The target was a protein from Curtobacterium containing a CdiI immunity protein domain, and the binder was a nanobody.

Target sequence: MDFEALKARTPAISSILSGAFHQDWQDDWDSAEDVWRAAIDDAPSPQISQLDADSALLIEHLHTDADVLRFISVNASGFSPQLDAMREPRQWLRTLHARVQTRTDREGAL

Starting nanobody: EVQLQASGGGFVQPGGSLRLSCAASGAILSFGTMGWFRQAPGKEREFVSAIKIGKDITHYYADSVKGRFTISRDNSKNTVYLQMNSLRAEDTATYYCAWYFVSGGRITYAYWGQGTQVTVSS

Computed backbone of the complex, before any changes:
Amino acid sequence: MDFEALKARTPAISSILSGAFHQDWQDDWDSAEDVWRAAIDDAPSPQISQLDADSALLIEHLHTDADVLRFISVNASGFSPQLDAMREPRQWLRTLHARVQTRTDREGAL
Amino acid sequence: EVQLQASGGGFVQPGGSLRLSCAASGAILSFGTMGWFRQAPGKEREFVSAIKIGKDITHYYADSVKGRFTISRDNSKNTVYLQMNSLRAEDTATYYCAWYFVSGGRITYAYWGQGTQVTVSS
């Protein structure tokens, strides 16, 4: 799998992993949950379709815990599913996808 | 890819007002820092204002614009604004917006928009 290509094709989620979760992210945020709330639950309306497309692409291509960890690594992310979300990587990816779906559904209801 | 589109520049008389906009795509303005920078001919690019979103929302202003300029965002439009009041000839410059991240107290990475021209003249 070409993880660098997948990063380029998933700009919204990759910017969360690379940017919001930069190596000193805990200076800016109290918890990883607060980052995901800001980036997904409170995502600007124009960005919802990109988040939805990104999360769908990640679920489609990242099949194993190792795949998810490699994707996080190519983003040079400070986020750890195990340490910061208390989940195995693939399980965390499923929760991410569900979170995006919830935000997307809320946009449609409005 | 991150794209930033700065707009709202123009000609204005001293004492007048302009509102700049920075519309983003690929940038999620519910986190990170959105900033305005300006560059006049023959001068270095200088910081104007920024809004940083983390556990707190923090607004920053260069001393030269404090009290006259106000930065704000509209999350529903993924857009940041710079309201410029009491404009002076010294505010004449090309204004650029950027979405960037701070690590270890320094800007480590930035995405830049195209500039928009502000001209303050009689």
């Amino acid at each position: 799998m070409d993880f660098e290509a997948l990063k380029a094709r998933t700009p919204a989620i990759s910017s969360i992993l690379s940017g919001a979760f930069h190596q000193d992210w805990q200076d800016d945020w109290d918890s990883a949950e607060d980052v995901w709330r800001a980036a997904i639950d409170d995502a600007p309306s124009p960005q919802i379709s990109q988040l939805d497309a990104d999360s769908a692409l990640l679920i489609e291509h990242l099949h194993t815990d190792a795949d998810v960890l490699r994707f996080i690594s190519v983003n040079a992310s400070g986020f750890s599913p195990q340490l910061d979300a208390m989940r195995e990587p693939r399980q965390w990816l499923r929760t991410l996808h569900a979170r995006v779906q919830t935000r997307t559904d809320r946009e449609g209801a409005l | 890819e991150v794209q930033l589109q700065a707009s709202g520049g123009g000609f204005v008389q001293p004492g007048g007002s302009l509102r700049l906009s920075c519309a983003a795509s690929g940038a999620i303005l519910s986190f990170g820092t959105m900033g305005w920078f300006r560059q006049a001919p023959g001068k270095e690019r200088e910081f104007v204002s920024a809004i940083k979103i983390g556990k707190d929302i923090t607004h920053y202003y260069a001393d030269s614009v404090k009290g006259r300029f106000t930065i704000s965002r509209d999350n529903s439009k993924n857009t940041v604004y710079l309201q410029m009041n009491s404009l002076r000839a010294e505010d004449t410059a090309t204004y650029y917006c950027a979405w960037y991240f701070v690590s270890g107290g320094r800007i480590t990475y930035a995405y830049w928009g195209q500039g928009t021209q502000v001209t303050v003249s009689s």

The site comprised a largely nonpolar helical surface (Ala12, Ile16, Ala20, Ala38, Ala39) and a neighbouring acidic stretch (Asp24, Asp28, Asp30). Residues are numbered sequentially along each chain, without an antibody scheme. All structures and changes in binding were computed, and none was measured. Each mutant carried swaps in the nanobody and was compared with the parent, the best design up to that point.

## Mutant 1

For Phe31 to His, the prediction was much weaker binding. In CDR1, Phe31 had rested against target Ser15, Ile16, Ala20, Trp29 and Ala39. The mutant could not be placed reliably, perhaps because a polar ring suited this nonpolar patch poorly.

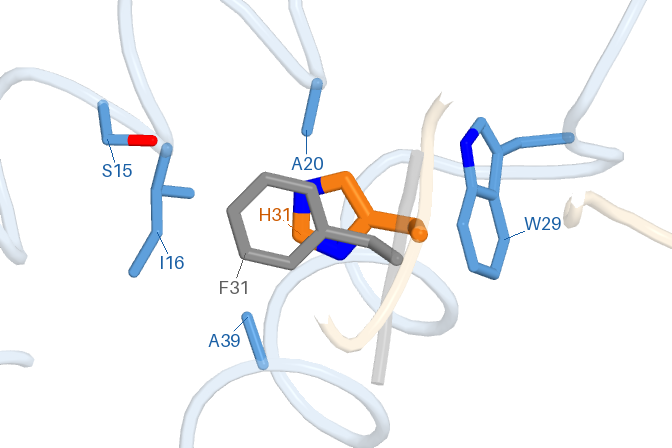
Phe31 to His near target Ile16, Ala20 and Trp29, with the old side chain gray, the new one orange and target residues blue. Only one of the repeated predictions is pictured each time, with dashes for its possible hydrogen bonds; the text follows the consensus of the predictions, so the two can differ.

## Mutant 2

With Ile28 to Lys, predicted affinity fell sharply. This CDR1 isoleucine had contacted target Ala12, Ile16, Pro44, Gln47 and Leu51. No dependable pose emerged, and burying a charge there was probably costly.

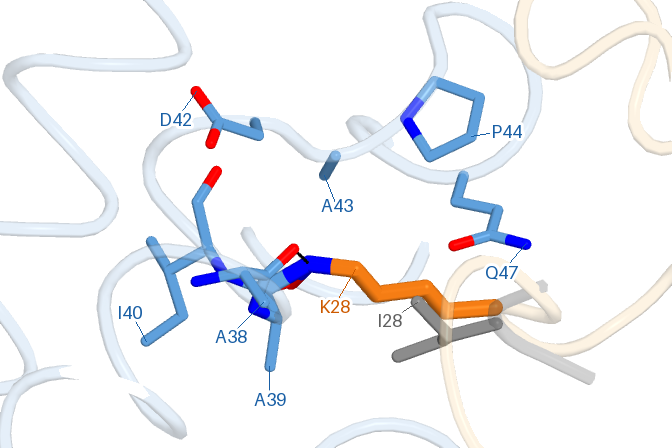
Ile28 to Lys near target Ala39, Pro44 and Gln47.

## Mutant 3

Following Ala27 to Pro and Ser103 to Thr, predicted binding was reduced. In CDR1, Pro27 reached target Ala12, while neighbouring Ile28 left Ala12 and Leu51. In CDR3, Thr103 lost the serine's packing against target His22 and hydrogen bond to Asp24. Either swap could have been responsible.

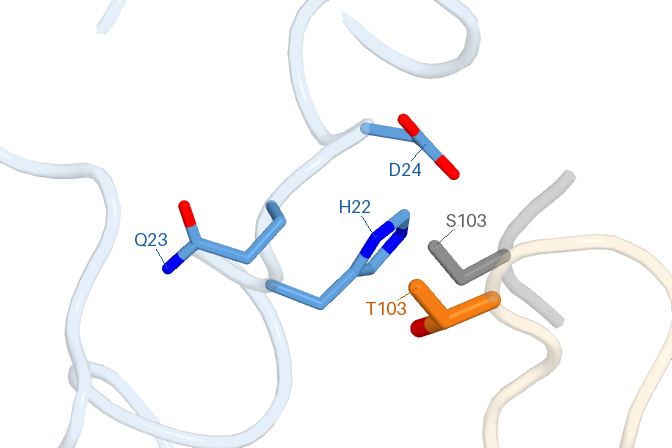
Ser103 to Thr near target His22, Gln23 and Asp24.

## Mutant 4

When Lys55 was swapped to Tyr, modelled binding went down. This CDR2 lysine had formed a backbone hydrogen bond with target Asp28 and a salt bridge with Asp30. The mutant's pose was uncertain, but an aromatic ring may have fitted this acidic loop badly.

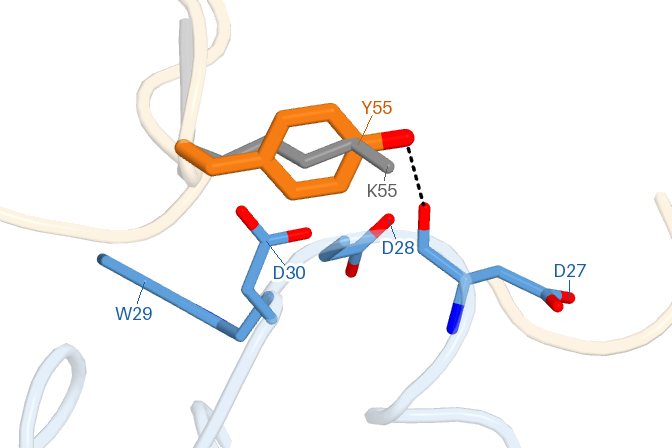
Lys55 to Tyr near target Asp28, Trp29 and Asp30.

## Mutant 5

The prediction for Phe31 to Trp with Lys52 to Arg was a large loss of binding. No reliable complex was obtained. Tryptophan may have overfilled the nonpolar patch, although the CDR2 swap also altered a salt-bridge partner of target Asp28.

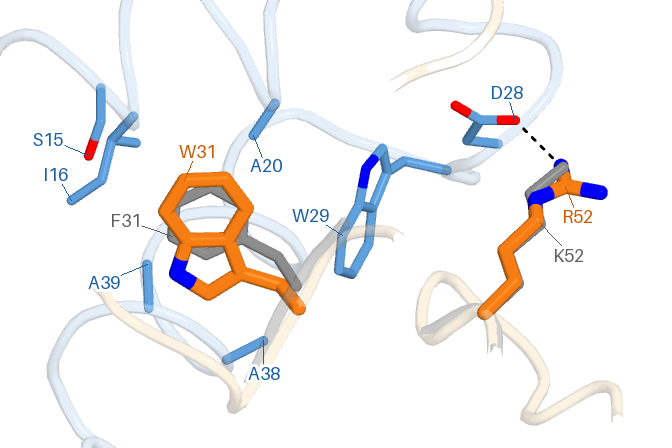
Phe31 to Trp and Lys52 to Arg near target Ile16, Asp28 and Trp29.

## Mutant 6

With Phe101 to Ile, computed affinity stayed about where it was. This CDR3 position kept target Gly19 and exchanged Ala20 for His22. Nanobody Ile28 and Trp99 lost some packing, apparently at little net cost.

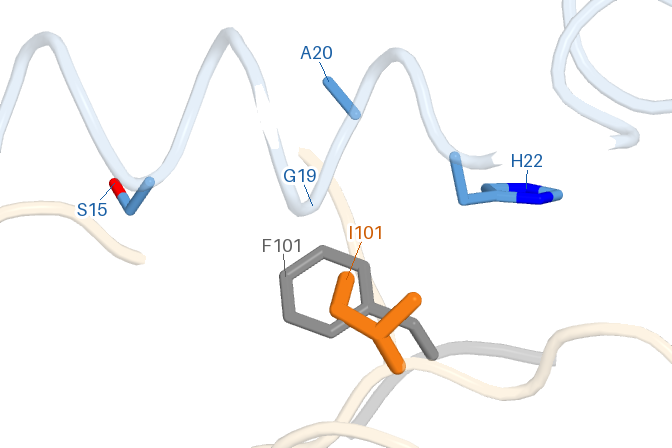
Phe101 to Ile near target Gly19, Ala20 and His22.

## Mutant 7

Following Ser30 to Phe, predicted binding was weakened. The CDR1 serine's hydrogen bond to the backbone of target Ala38 gave way to packing against Pro44, which framework Asn78 no longer touched. Added bulk seemed a poor substitute for the hydroxyl.

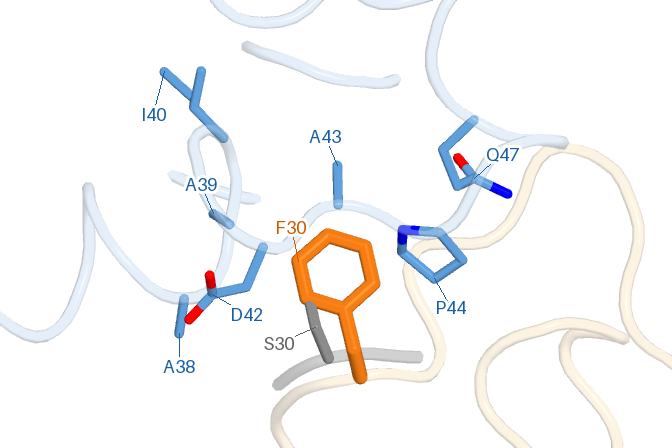
Ser30 to Phe near target Ala38 and Pro44.

## Mutant 8

Swapping Phe31 to Lys sent modelled binding steeply down. No trustworthy pose was found, consistent with the patch around target Ile16 and Trp29 disfavoring charge.

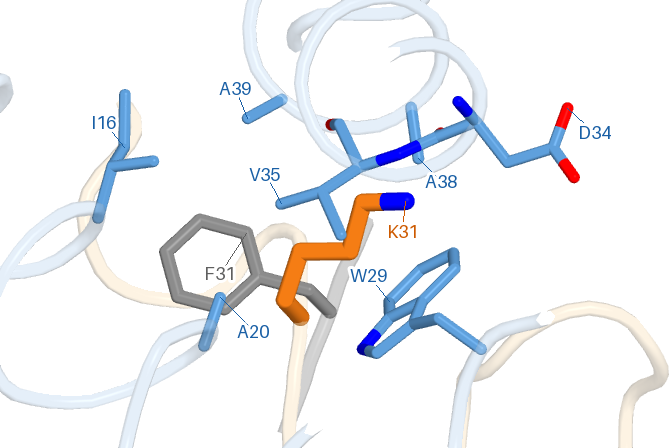
Phe31 to Lys, overlaid on the parent's pose, near target Ile16, Ala20 and Trp29.

## Mutant 9

For Gly26 to Ser with Ser103 to Arg, the forecast was far weaker binding. The backbone of CDR1 Gly26 had hydrogen-bonded to target Gln47, and Ser103 had engaged target His22 and Asp24. Both positions may have needed small residues, but the pose was unresolved and the swaps were not separated.

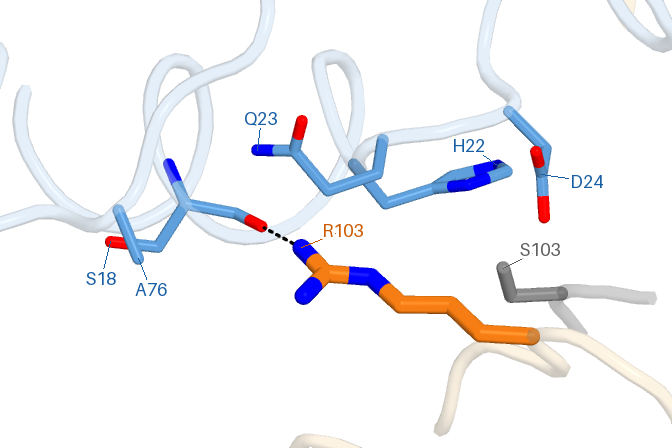
Ser103 to Arg near target His22, Gln23 and Asp24.

## Mutant 10

With Gly104 to Arg, predicted affinity was essentially unchanged. This CDR3 position exchanged a backbone hydrogen bond to target Asp24 for packing and a salt bridge with the same residue, apparently an even trade.

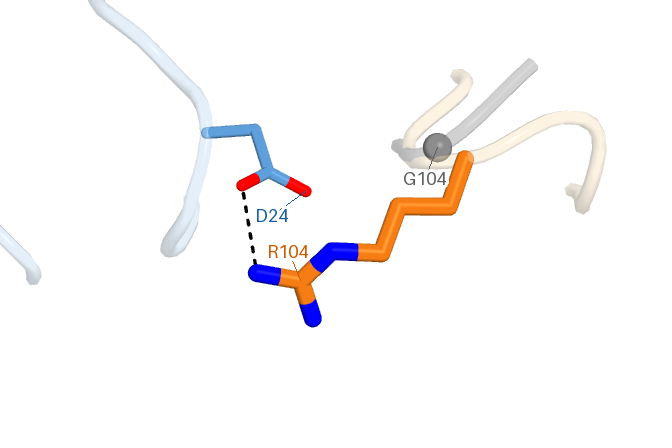
Gly104 to Arg beside target Asp24.

## Mutant 11

Following Tyr109 to Glu, predicted binding was greatly enhanced. The CDR3 tyrosine had made no lasting contact, whereas glutamate hydrogen-bonded to target Ser18. A carboxylate is a good acceptor for a serine hydroxyl, which probably contributed. This mutant became the parent.

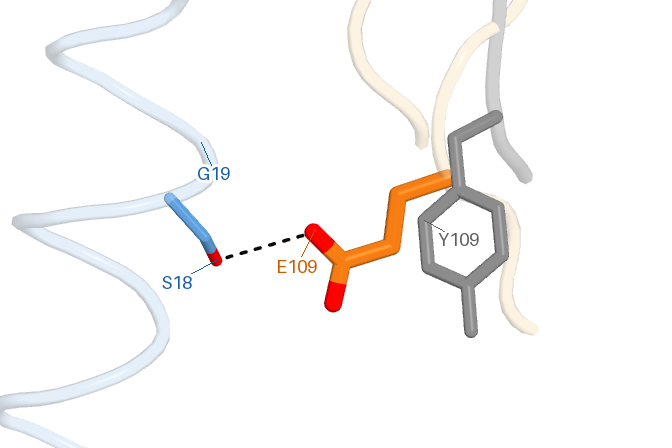
Tyr109 to Glu near target Ser18 and Gly19.

## Mutant 12

When Lys55 was swapped to Phe, modelled binding dropped markedly. The backbone bond to target Asp28 survived, but the salt bridge disappeared and the ring lay against target Asp30 and Asp34. A nonpolar group probably shielded these carboxylates from water without compensating them.

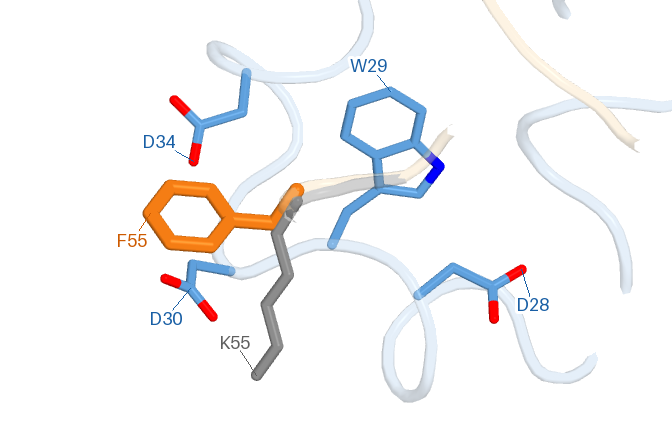
Lys55 to Phe near target Asp28, Asp30 and Asp34.

## Mutant 13

The prediction for Lys52 to Arg was little change in binding. Arginine preserved the salt bridge with target Asp28. Although the parent now differed, this tolerance pointed to Trp31 as the likelier liability in mutant 5.

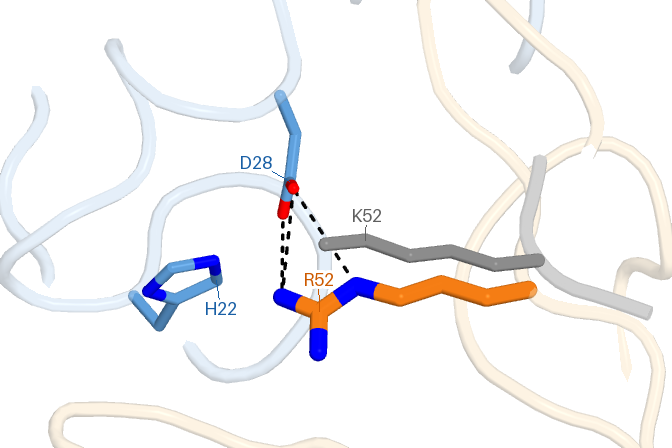
Lys52 to Arg near target His22 and Asp28.

## Mutant 14

With Phe101 to Ile, now alongside Glu109, computed affinity fell. Isoleucine again touched target Gly19 and His22, but the hydrogen bond from Glu109 to target Ser18 was lost. The earlier parent had no such bond to lose, which may explain why the swap was neutral there.

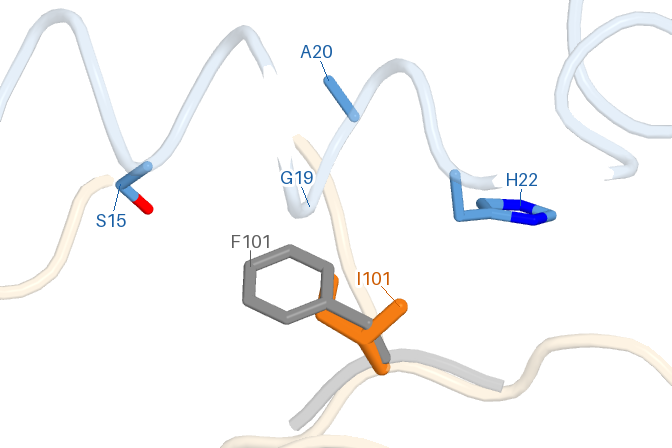
Phe101 to Ile near target Ser15, Gly19 and His22.

## Mutant 15

Following Phe31 to Ile and Ala110 to Ser, predicted binding was strengthened. Ile31 retained target Ile16, Ala20, Trp29 and Ala39, and exchanged Ser15 for Ala38. Nanobody Ile28 shifted from target Gln47 and Leu51 to Ala39. CDR3 position 110 made no persistent contact with either side chain. A compact hydrophobe plausibly suited the patch, but neither swap was tested alone. Both were carried forward.

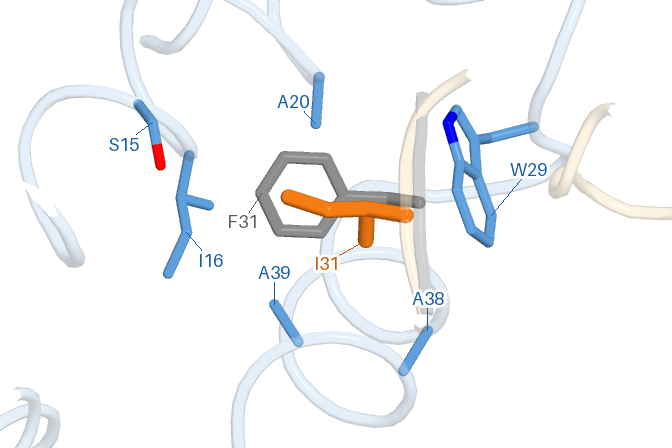
Phe31 to Ile near target Ile16, Trp29 and Ala38.

## Mutant 16

Swapping Lys55 to Ser left modelled binding about level. Serine kept the backbone bond to target Asp28 and replaced the salt bridge with hydrogen bonds to Asp34 and the Asp30 backbone. Positive charge thus seemed dispensable when a small polar group took over.

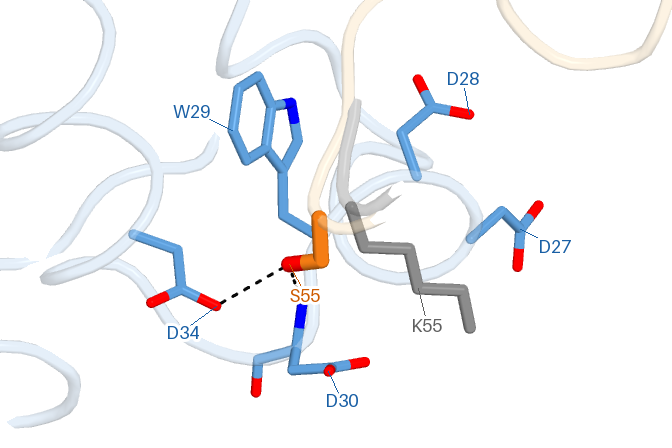
Lys55 to Ser near target Asp28, Asp30 and Asp34.

## Mutant 17

For Gly26 to Ser with Phe101 to Tyr, the prediction was a steep decline in binding. Tyr101 added contact with target His22, but Ser26 lost the backbone bond to Gln47, and Ile28 left target Ala12, Ile16 and Ala39. Ser26 had also been present in mutant 9 and may have distorted CDR1, though it was never tested alone.

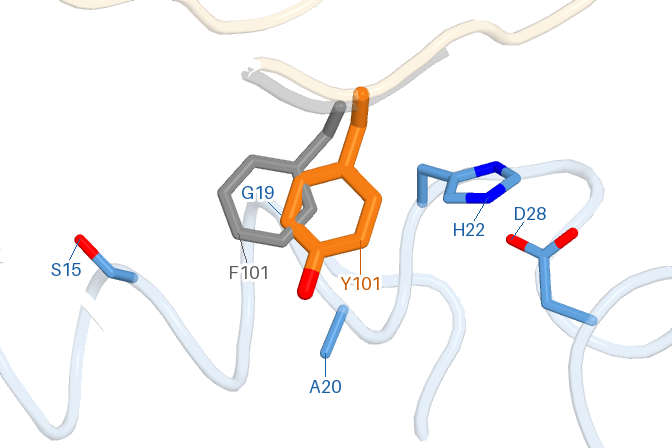
Phe101 to Tyr near target Gly19, Ala20 and His22.

## Mutant 18

With Gly54 to Tyr, predicted affinity fell substantially. The CDR2 glycine had only grazed target Asp28 and Trp29, whereas tyrosine packed against both and hydrogen-bonded to Asp28. However, Lys52 lost its salt bridge and Lys55 its backbone bond to that aspartate, suggesting that the ring displaced more valuable interactions.

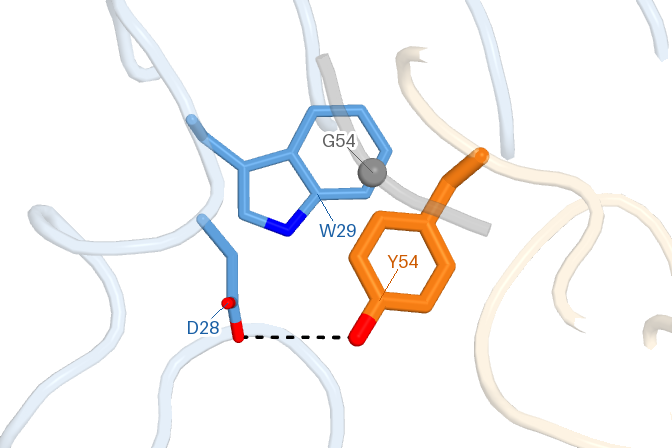
Gly54 to Tyr near target Asp28 and Trp29.

## Mutant 19

Following Leu29 to Ile, predicted binding was enhanced. Both side chains at this CDR1 position merely brushed target Pro44, so the contacts did not explain the gain. The swap was retained.

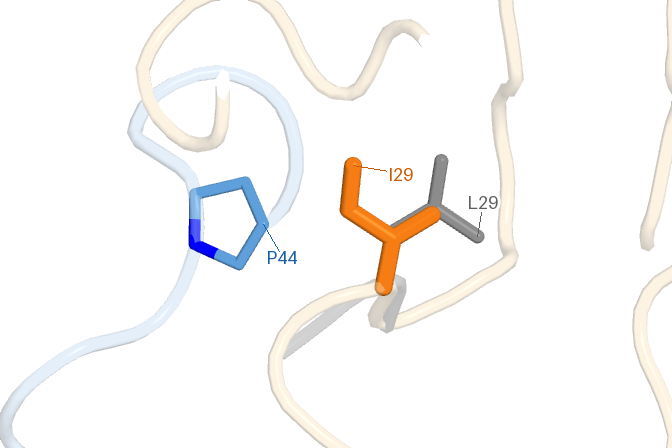
Leu29 to Ile near target Pro44.

## Final design and target preferences

Mutant 19 was the best design overall, combining Leu29 to Ile, Phe31 to Ile, Tyr109 to Glu and Ala110 to Ser. Its interface was modelled with confidence, and its predicted binding far exceeded that of the starting nanobody.

Final nanobody: EVQLQASGGGFVQPGGSLRLSCAASGAIISIGTMGWFRQAPGKEREFVSAIKIGKDITHYYADSVKGRFTISRDNSKNTVYLQMNSLRAEDTATYYCAWYFVSGGRITESYWGQGTQVTVSS

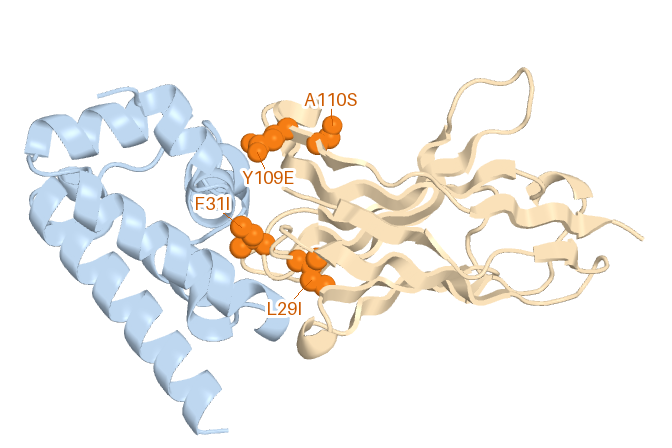
The final complex, with the target pale blue, the nanobody pale orange and side chains differing from the start as orange spheres.

The predictions favored hydrophobic side chains of moderate size at nanobody positions 28 and 31, covering the target surface around Ile16 and Ala39, with Ile29 between them. Ser30 supplied a hydrogen bond to the target's Ala38 backbone. In CDR2, they favored lysine or arginine at 52 for target Asp28, glycine at 54, and lysine or serine at 55. In CDR3, they favored Glu109 for target Ser18, supported by Phe101 over target Gly19 and Ala20.

They disfavored lysine at 28 or 31, histidine at 31, and aromatic rings at 30, 54 or 55. On evidence from paired swaps only, they also argued against Trp31 and for keeping Gly26 and Ser103. New contacts generally brought no predicted benefit when they displaced existing hydrogen bonds or salt bridges.